# Substitutions in a nanobody against a Mesorhizobium LysR regulator

A lone glutamate was the only acidic residue at the site studied on this target, a LysR family transcriptional regulator from an unclassified Mesorhizobium. It sat on a helix lined with aliphatic and small polar side chains, beside a loop carrying basic ones.

Target sequence: MDYLPLNAIRAFEATARHLSFSAAGEELHVTHPAISHQIRRLEEWLGVALFQRDARKVRLTEAGLILQASASAALTELGATCRRIRRNAAQASLSVGCIPSIASRWLVPRLSDFTARHPEIAIGWLTPRPKIGSMTTTTS

Starting nanobody, 113 residues: QVQLQESGGGLVQPGGSLRLSCAASGTSSKLLRLGWYRQAPGKERELVASILENGGAFYAESVEGRFTISRDNVKNTLYLQMNSLKPEDTAMYYCRDFLYDSWGQGTQVTVSS

In silico complex, binder last:
Amino acid sequence: MDYLPLNAIRAFEATARHLSFSAAGEELHVTHPAISHQIRRLEEWLGVALFQRDARKVRLTEAGLILQASASAALTELGATCRRIRRNAAQASLSVGCIPSIASRWLVPRLSDFTARHPEIAIGWLTPRPKIGSMTTTTS
Amino acid sequence: QVQLQESGGGLVQPGGSLRLSCAASGTSSKLLRLGWYRQAPGKERELVASILENGGAFYAESVEGRFTISRDNVKNTLYLQMNSLKPEDTAMYYCRDFLYDSWGQGTQVTVSS
């Protein structure tokens, strides 16, 4: 399998979610030119445009809509998995005094959530900025 | 897997209205990743409208202002309200799931005097 340009996909996903290059740059802590460069490279790699060139505002192409659906789902799932791994490692390092109750109360519900985890169908979600090393909780 | 079933097509006079429905079922159905396409005879399928992840909507220029996409998460159904219909809107209309690349069977819309 050829490699997937994950950094470019991450830049695209944030830009598509905000419909703003500047807002995506703020979220990812990079400049607008860096975002634009990553997206241009992704478009070259795919062979198609992901944003419409003549729009006064940022608009996705059909390819952009397709990729946004997949990229958002994949990145959300990976983020949730990474956060669970980090929480399990933190619990292991504190294991001497807390294992019986923490393992039963924390681990079991999260395993159930993982197997039942399906898309958030929240209409009116505000797009949150992800935090490094943690899952951002939204209230919308 | 998502299973998609369109309905609501029919014959209508120019200037009329129709509302299409796309019922989604399956273990992974998500209305955030659905869109409406159409295909006129002898032409390629074209994207008409889609729900965006942030809750907004995307419309092709040819239908903007006349068509409205919406969803009902309780019924797991995507709608396309089509107003001010024109003969060039005559086509088979399809619902598509962008995530699993699944298509419905289509529903025919015919606009003629």

All structures and outcomes were computed, and none was confirmed by experiment. Residues were numbered sequentially along each chain, without an antibody numbering scheme. Each trial was built on and compared with the best design so far, called the template.

## Trial 1: L32M and S50I

As a result of L32M in CDR1 and S50I in CDR2, predicted affinity toward the target fell. Neither this variant nor the starting design could be placed reliably on the target, so contacts offered no explanation. The starting design remained the template.

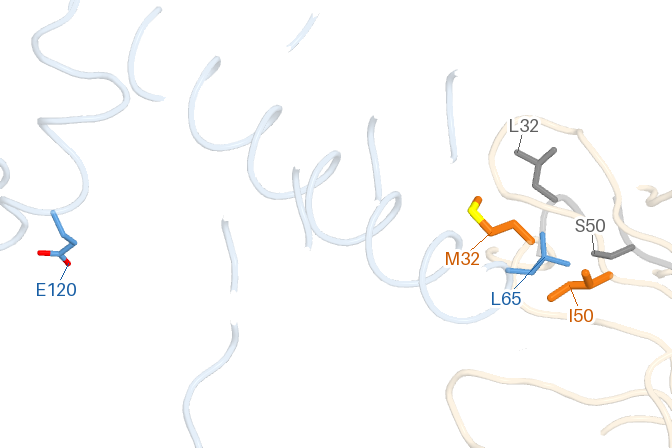
Binder substitutions L32M and S50I with target Leu65 and Glu120, showing old side chains in gray, new ones in orange and target residues in blue. In every panel, a dashed line is a polar contact in that particular model; the discussion ignores those that don't recur across predictions.

## Trial 2: F58Q

F58Q in CDR2 greatly improved predicted binding. With Phe58 the nanobody had no well-defined placement, whereas Gln58 lay against target Arg59 and hydrogen-bonded to the backbone of target Leu60. An amide can pair with exposed loop backbone as a phenyl ring cannot, which probably helped anchor the binder. This variant became the template.

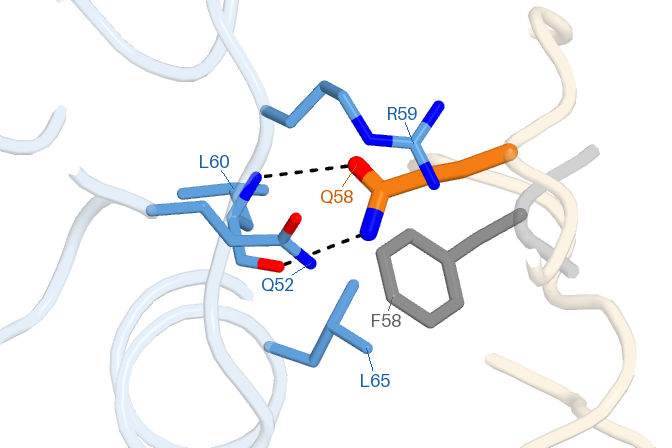
Binder substitution F58Q with target Gln52, Arg59, Leu60 and Leu65.

## Trial 3: Q58F and Y100K

For the variant with Q58F in CDR2 and Y100K in CDR3, modelled affinity decreased sharply relative to the template. The pose became uncertain, and the hydrogen bond from binder Gln58 was gone. Binder Tyr100 had made no consistent target contact. Undoing the previous gain was enough to account for the drop, so the effect of Y100K stayed unknown. Neither substitution was kept.

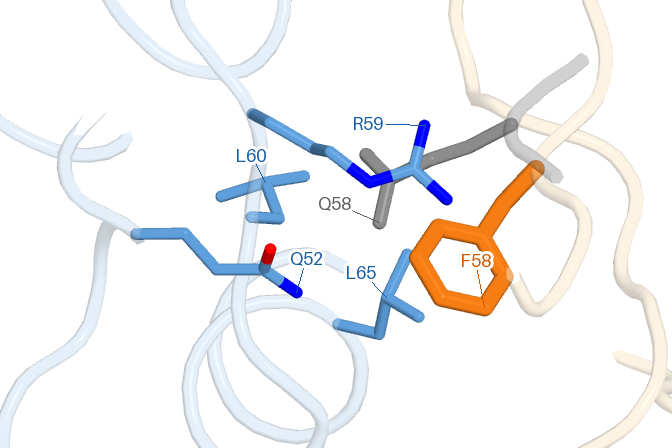
Binder substitution Q58F with target Gln52, Arg59, Leu60 and Leu65.

## Trial 4: R96T and F98V

R96T and F98V, both in CDR3, were expected to weaken binding greatly. Binder Arg96 had formed a salt bridge with target Glu62, while Thr96 found no steady partner. Binder Phe98 had covered target Leu65 and Ile66, while Val98 reached only Ile66. The pose also shifted, rearranging CDR1 contacts and costing CDR2 its packing against target Leu19 and Leu65. The loss could not be divided between the two substitutions, and both were dropped.

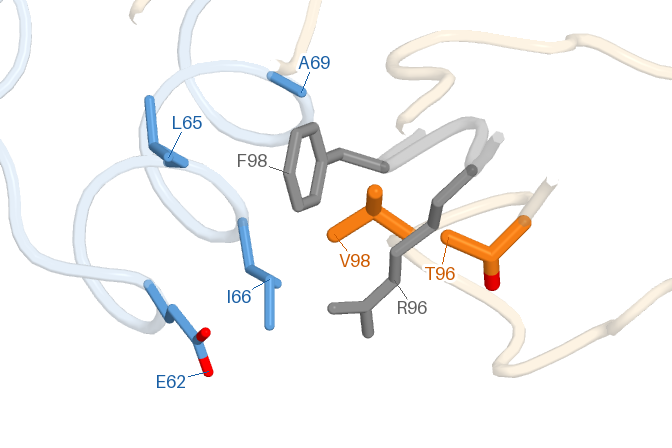
Binder substitutions R96T and F98V with target Glu62, Leu65, Ile66 and Ala69.

## Trial 5: R33V

As a result of R33V in CDR1, predicted affinity was gained. Binder Arg33 had rested only on target Ala69, but Val33 fitted against Leu65, Gln68 and Ala69. Neighbouring binder Leu32 picked up target Ser72 and Ala73, although binder Tyr37 and Leu52 stopped packing against target Glu62 and Leu19, respectively. A compact nonpolar side chain probably let CDR1 settle more closely on this largely aliphatic helix face. R33V entered the template.

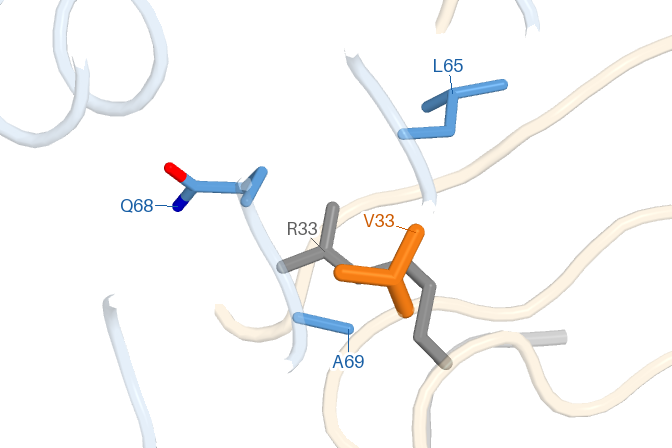
Binder substitution R33V with target Leu65, Gln68 and Ala69.

## Trial 6: Q58K

Q58K in CDR2 severely weakened predicted binding. Binder Gln58 had lain against target Arg59 and Leu60 and bonded to the Leu60 backbone; with lysine, no reliable pose emerged. Lysine lacks the amide and may also have been repelled by target Lys57 and Arg59. Together with the phenylalanine result, this suggested a specific need for glutamine's hydrogen-bonding geometry. Gln58 stayed.

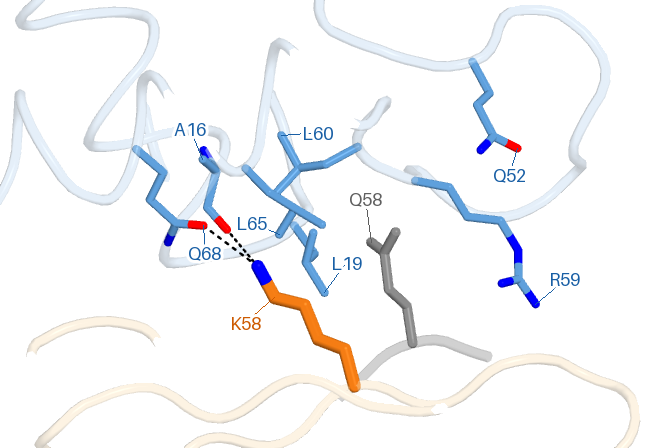
Binder substitution Q58K with target residues including Gln52, Arg59, Leu60 and Leu65.

## Trial 7: K30R and L32V

For the variant with K30R and L32V in CDR1, computed affinity increased relative to the template. Binder Lys30 had only grazed target Thr76, whereas Arg30 leaned on it and hydrogen-bonded to both Ser72 and Thr76. Binder position 32 exchanged target Ser72 and Ala73 for Ala69. Arginine's several hydrogen-bond donors plausibly suited the two hydroxyls, but neither substitution was tested alone. Both were carried forward.

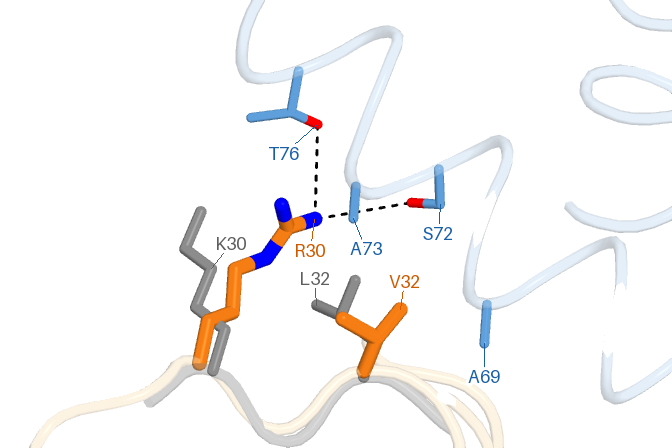
Binder substitutions K30R and L32V with target Ala69, Ser72, Ala73 and Thr76.

## Trial 8: G56N

G56N in CDR2 was expected to leave binding about as it was. Binder Gly56 had no consistent partner, while Asn56 hydrogen-bonded to the backbone of target Arg17 and rested on Leu19. Binder Leu52 also gained contact with target Arg17. These additions brought no clear benefit, perhaps because stripping water from the amide offset them. The template was unchanged.

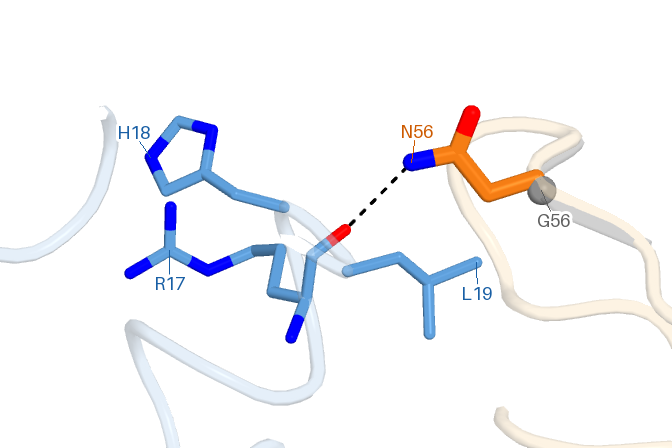
Binder substitution G56N with target Arg17, His18 and Leu19.

## Trial 9: F98V

As a result of F98V in CDR3, predicted affinity declined. Binder Val98 still met target Leu65 and Ile66, as Phe98 had, and added Ala69. Binder Leu47 and Leu52 gained packing, while binder Asn54 lost its hydrogen bond to the backbone of target Arg17. The contacts alone did not clearly explain the decline, though valine may have filled the hydrophobic patch less fully than the ring. Phe98 was retained.

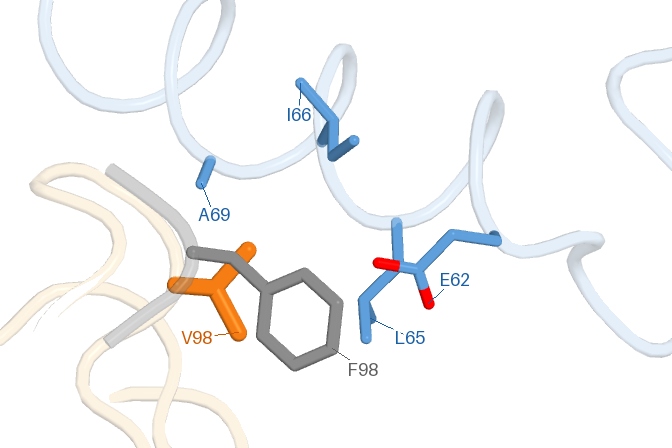
Binder substitution F98V with target Glu62, Leu65, Ile66 and Ala69.

## Trial 10: R96Q

R96Q in CDR3 weakened modelled binding. The salt bridge from binder Arg96 to target Glu62 disappeared, and Gln96 made no lasting contact. Binder Tyr37, in the framework, gained packing against that glutamate without making up the difference. A neutral amide apparently could not replace the charge pair, and the template kept Arg96.

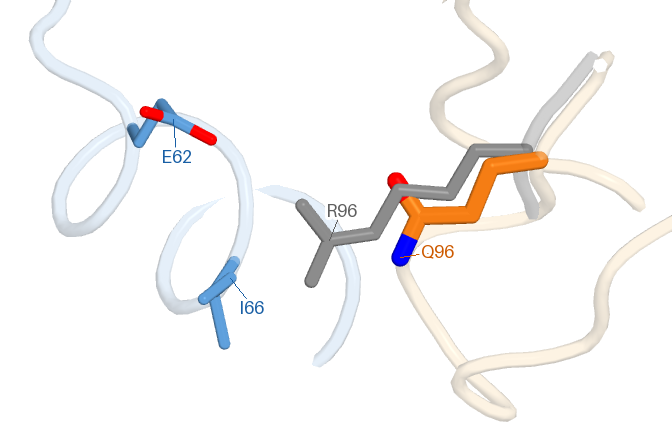
Binder substitution R96Q with target Glu62 and Ile66.

## Trial 11: G56N and L99K

For the variant with G56N in CDR2 and L99K in CDR3, predicted affinity roughly matched the template. Binder Asn56 and Leu52 repeated the contacts gained in trial 8. Binder Leu99 had spanned target Ala69, Ser70 and Ala73, while Lys99 held only Ala73. Since G56N alone had been neutral, lysine seemed tolerated, possibly because its long hydrocarbon stem stood in for leucine. The pair was not adopted.

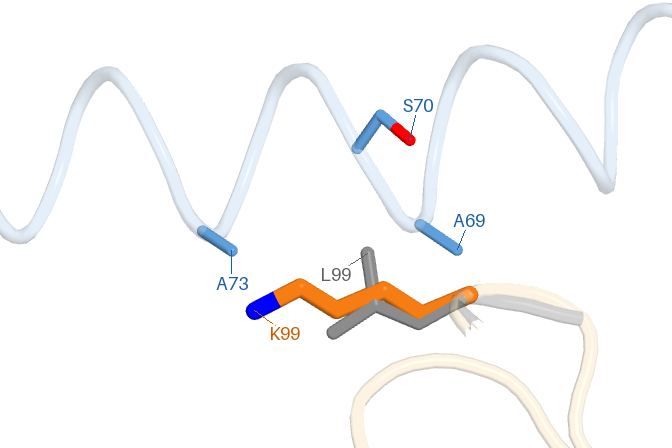
Binder substitution L99K with target Ala69, Ser70 and Ala73.

## Trial 12: L99S

L99S in CDR3 was expected to weaken binding. In place of leucine's packing on target Ala69, Ser70 and Ala73, binder Ser99 merely brushed Ala69. Binder Tyr37 lost its hydrogen bond to target Glu62, although binder Leu52 gained contact with target Arg17. With lysine tolerated and serine not, reach appeared to matter more here than strict hydrophobicity. Leu99 stayed.

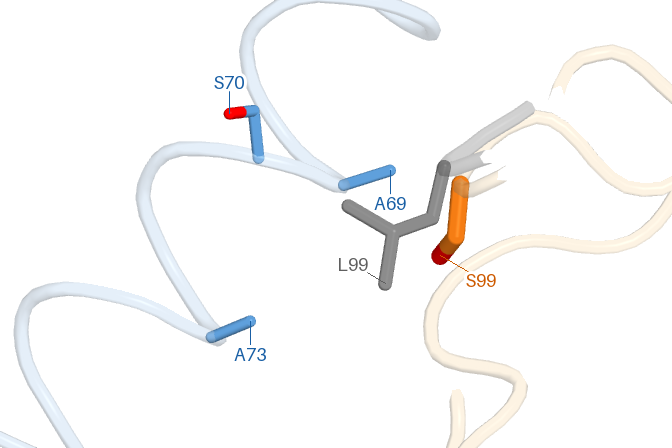
Binder substitution L99S with target Ala69, Ser70 and Ala73.

## Trial 13: L52Q and R96W

As a result of L52Q in CDR2 and R96W in CDR3, computed affinity fell. Binder Leu52 had only skimmed the target, whereas Gln52 packed against target Arg17 and Gln68 and hydrogen-bonded to Gln68 and the Ala16 backbone. Binder Trp96 formed nothing steady in place of the salt bridge to target Glu62. Trial 10 made the missing bridge the likelier cause, but L52Q was not isolated. Both were discarded.

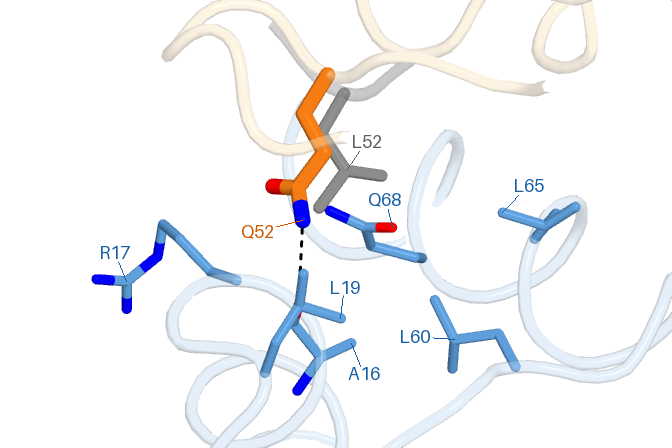
Binder substitution L52Q with target residues including Ala16, Arg17 and Gln68.

## Trial 14: F98G

F98G in CDR3 greatly weakened predicted binding. Without the ring that had covered target Leu65 and Ile66, the nanobody no longer had a dependable placement. The decline from phenylalanine through valine to glycine suggested a need for hydrophobic bulk, though glycine may also have loosened the loop. The template stood.

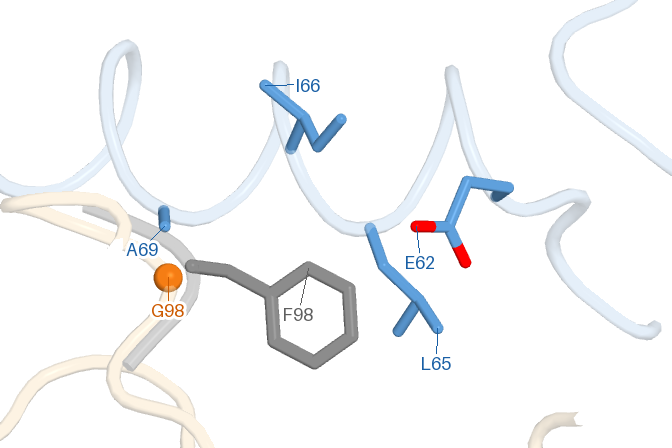
Binder substitution F98G with target Glu62, Leu65, Ile66 and Ala69.

## Trial 15: V32P and G56N

For the variant with V32P in CDR1 and G56N in CDR2, modelled affinity increased relative to the template. Binder Pro32 kept valine's contact with target Ala69 and added Ser72. Binder Asn56 again reached the backbone of target Arg17 and packed against Leu19, where glycine had made no steady contact. Because G56N alone had been neutral on this template, the gain pointed to proline, by itself or together with asparagine. Its ring may have stiffened CDR1 in a shape that fitted the helix. Both substitutions were kept.

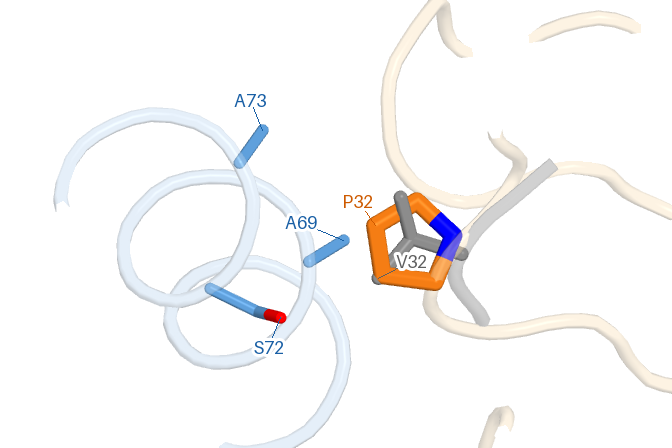
Binder substitution V32P with target Ala69, Ser72 and Ala73.

## The resulting design

The best design came from trial 15 and differed from the start by K30R, L32P, R33V, G56N and F58Q. Its predicted binding was far better than that of the start, and its interface was modelled with confidence.

Final sequence: QVQLQESGGGLVQPGGSLRLSCAASGTSSRLPVLGWYRQAPGKERELVASILENGNAQYAESVEGRFTISRDNVKNTLYLQMNSLKPEDTAMYYCRDFLYDSWGQGTQVTVSS

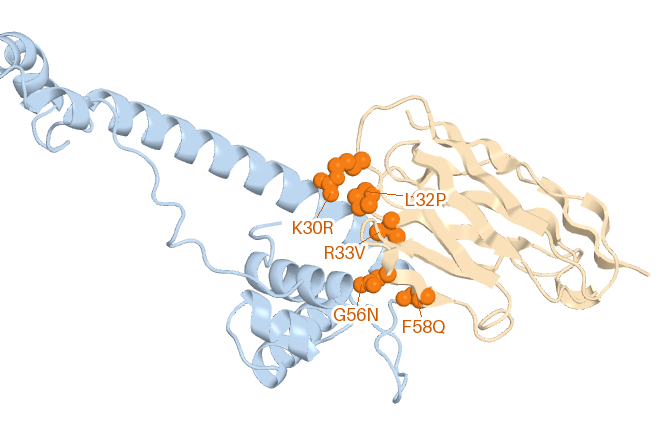
The whole final complex, with the target in pale blue, the binder in pale orange and side chains that differ from the start as orange spheres.

## What this target wanted from a binder

The predictions favored nonpolar packing along the target helix from Leu65 to Ala73. That called for a bulky hydrophobe at binder position 98, a side chain as long as leucine or lysine at 99, and compact residues such as Pro32 and Val33 in CDR1.

Around this core they favored polar anchors, chiefly binder Gln58 on the backbone of target Leu60 and binder Arg96 paired with target Glu62. Binder Arg30 bonded to target Thr76, though its benefit was seen only alongside L32V. Binder Tyr37, Asn54, Tyr59 and Glu64 made polar contacts with target Glu62, Arg17, Arg59 and Lys57, respectively, but were never varied.

On the binder, the predictions disfavored phenylalanine or lysine at 58, loss of the positive charge at 96, small residues at 98 or 99, and arginine at 33. Added contacts alone, as with Asn56, did not ensure better predicted binding.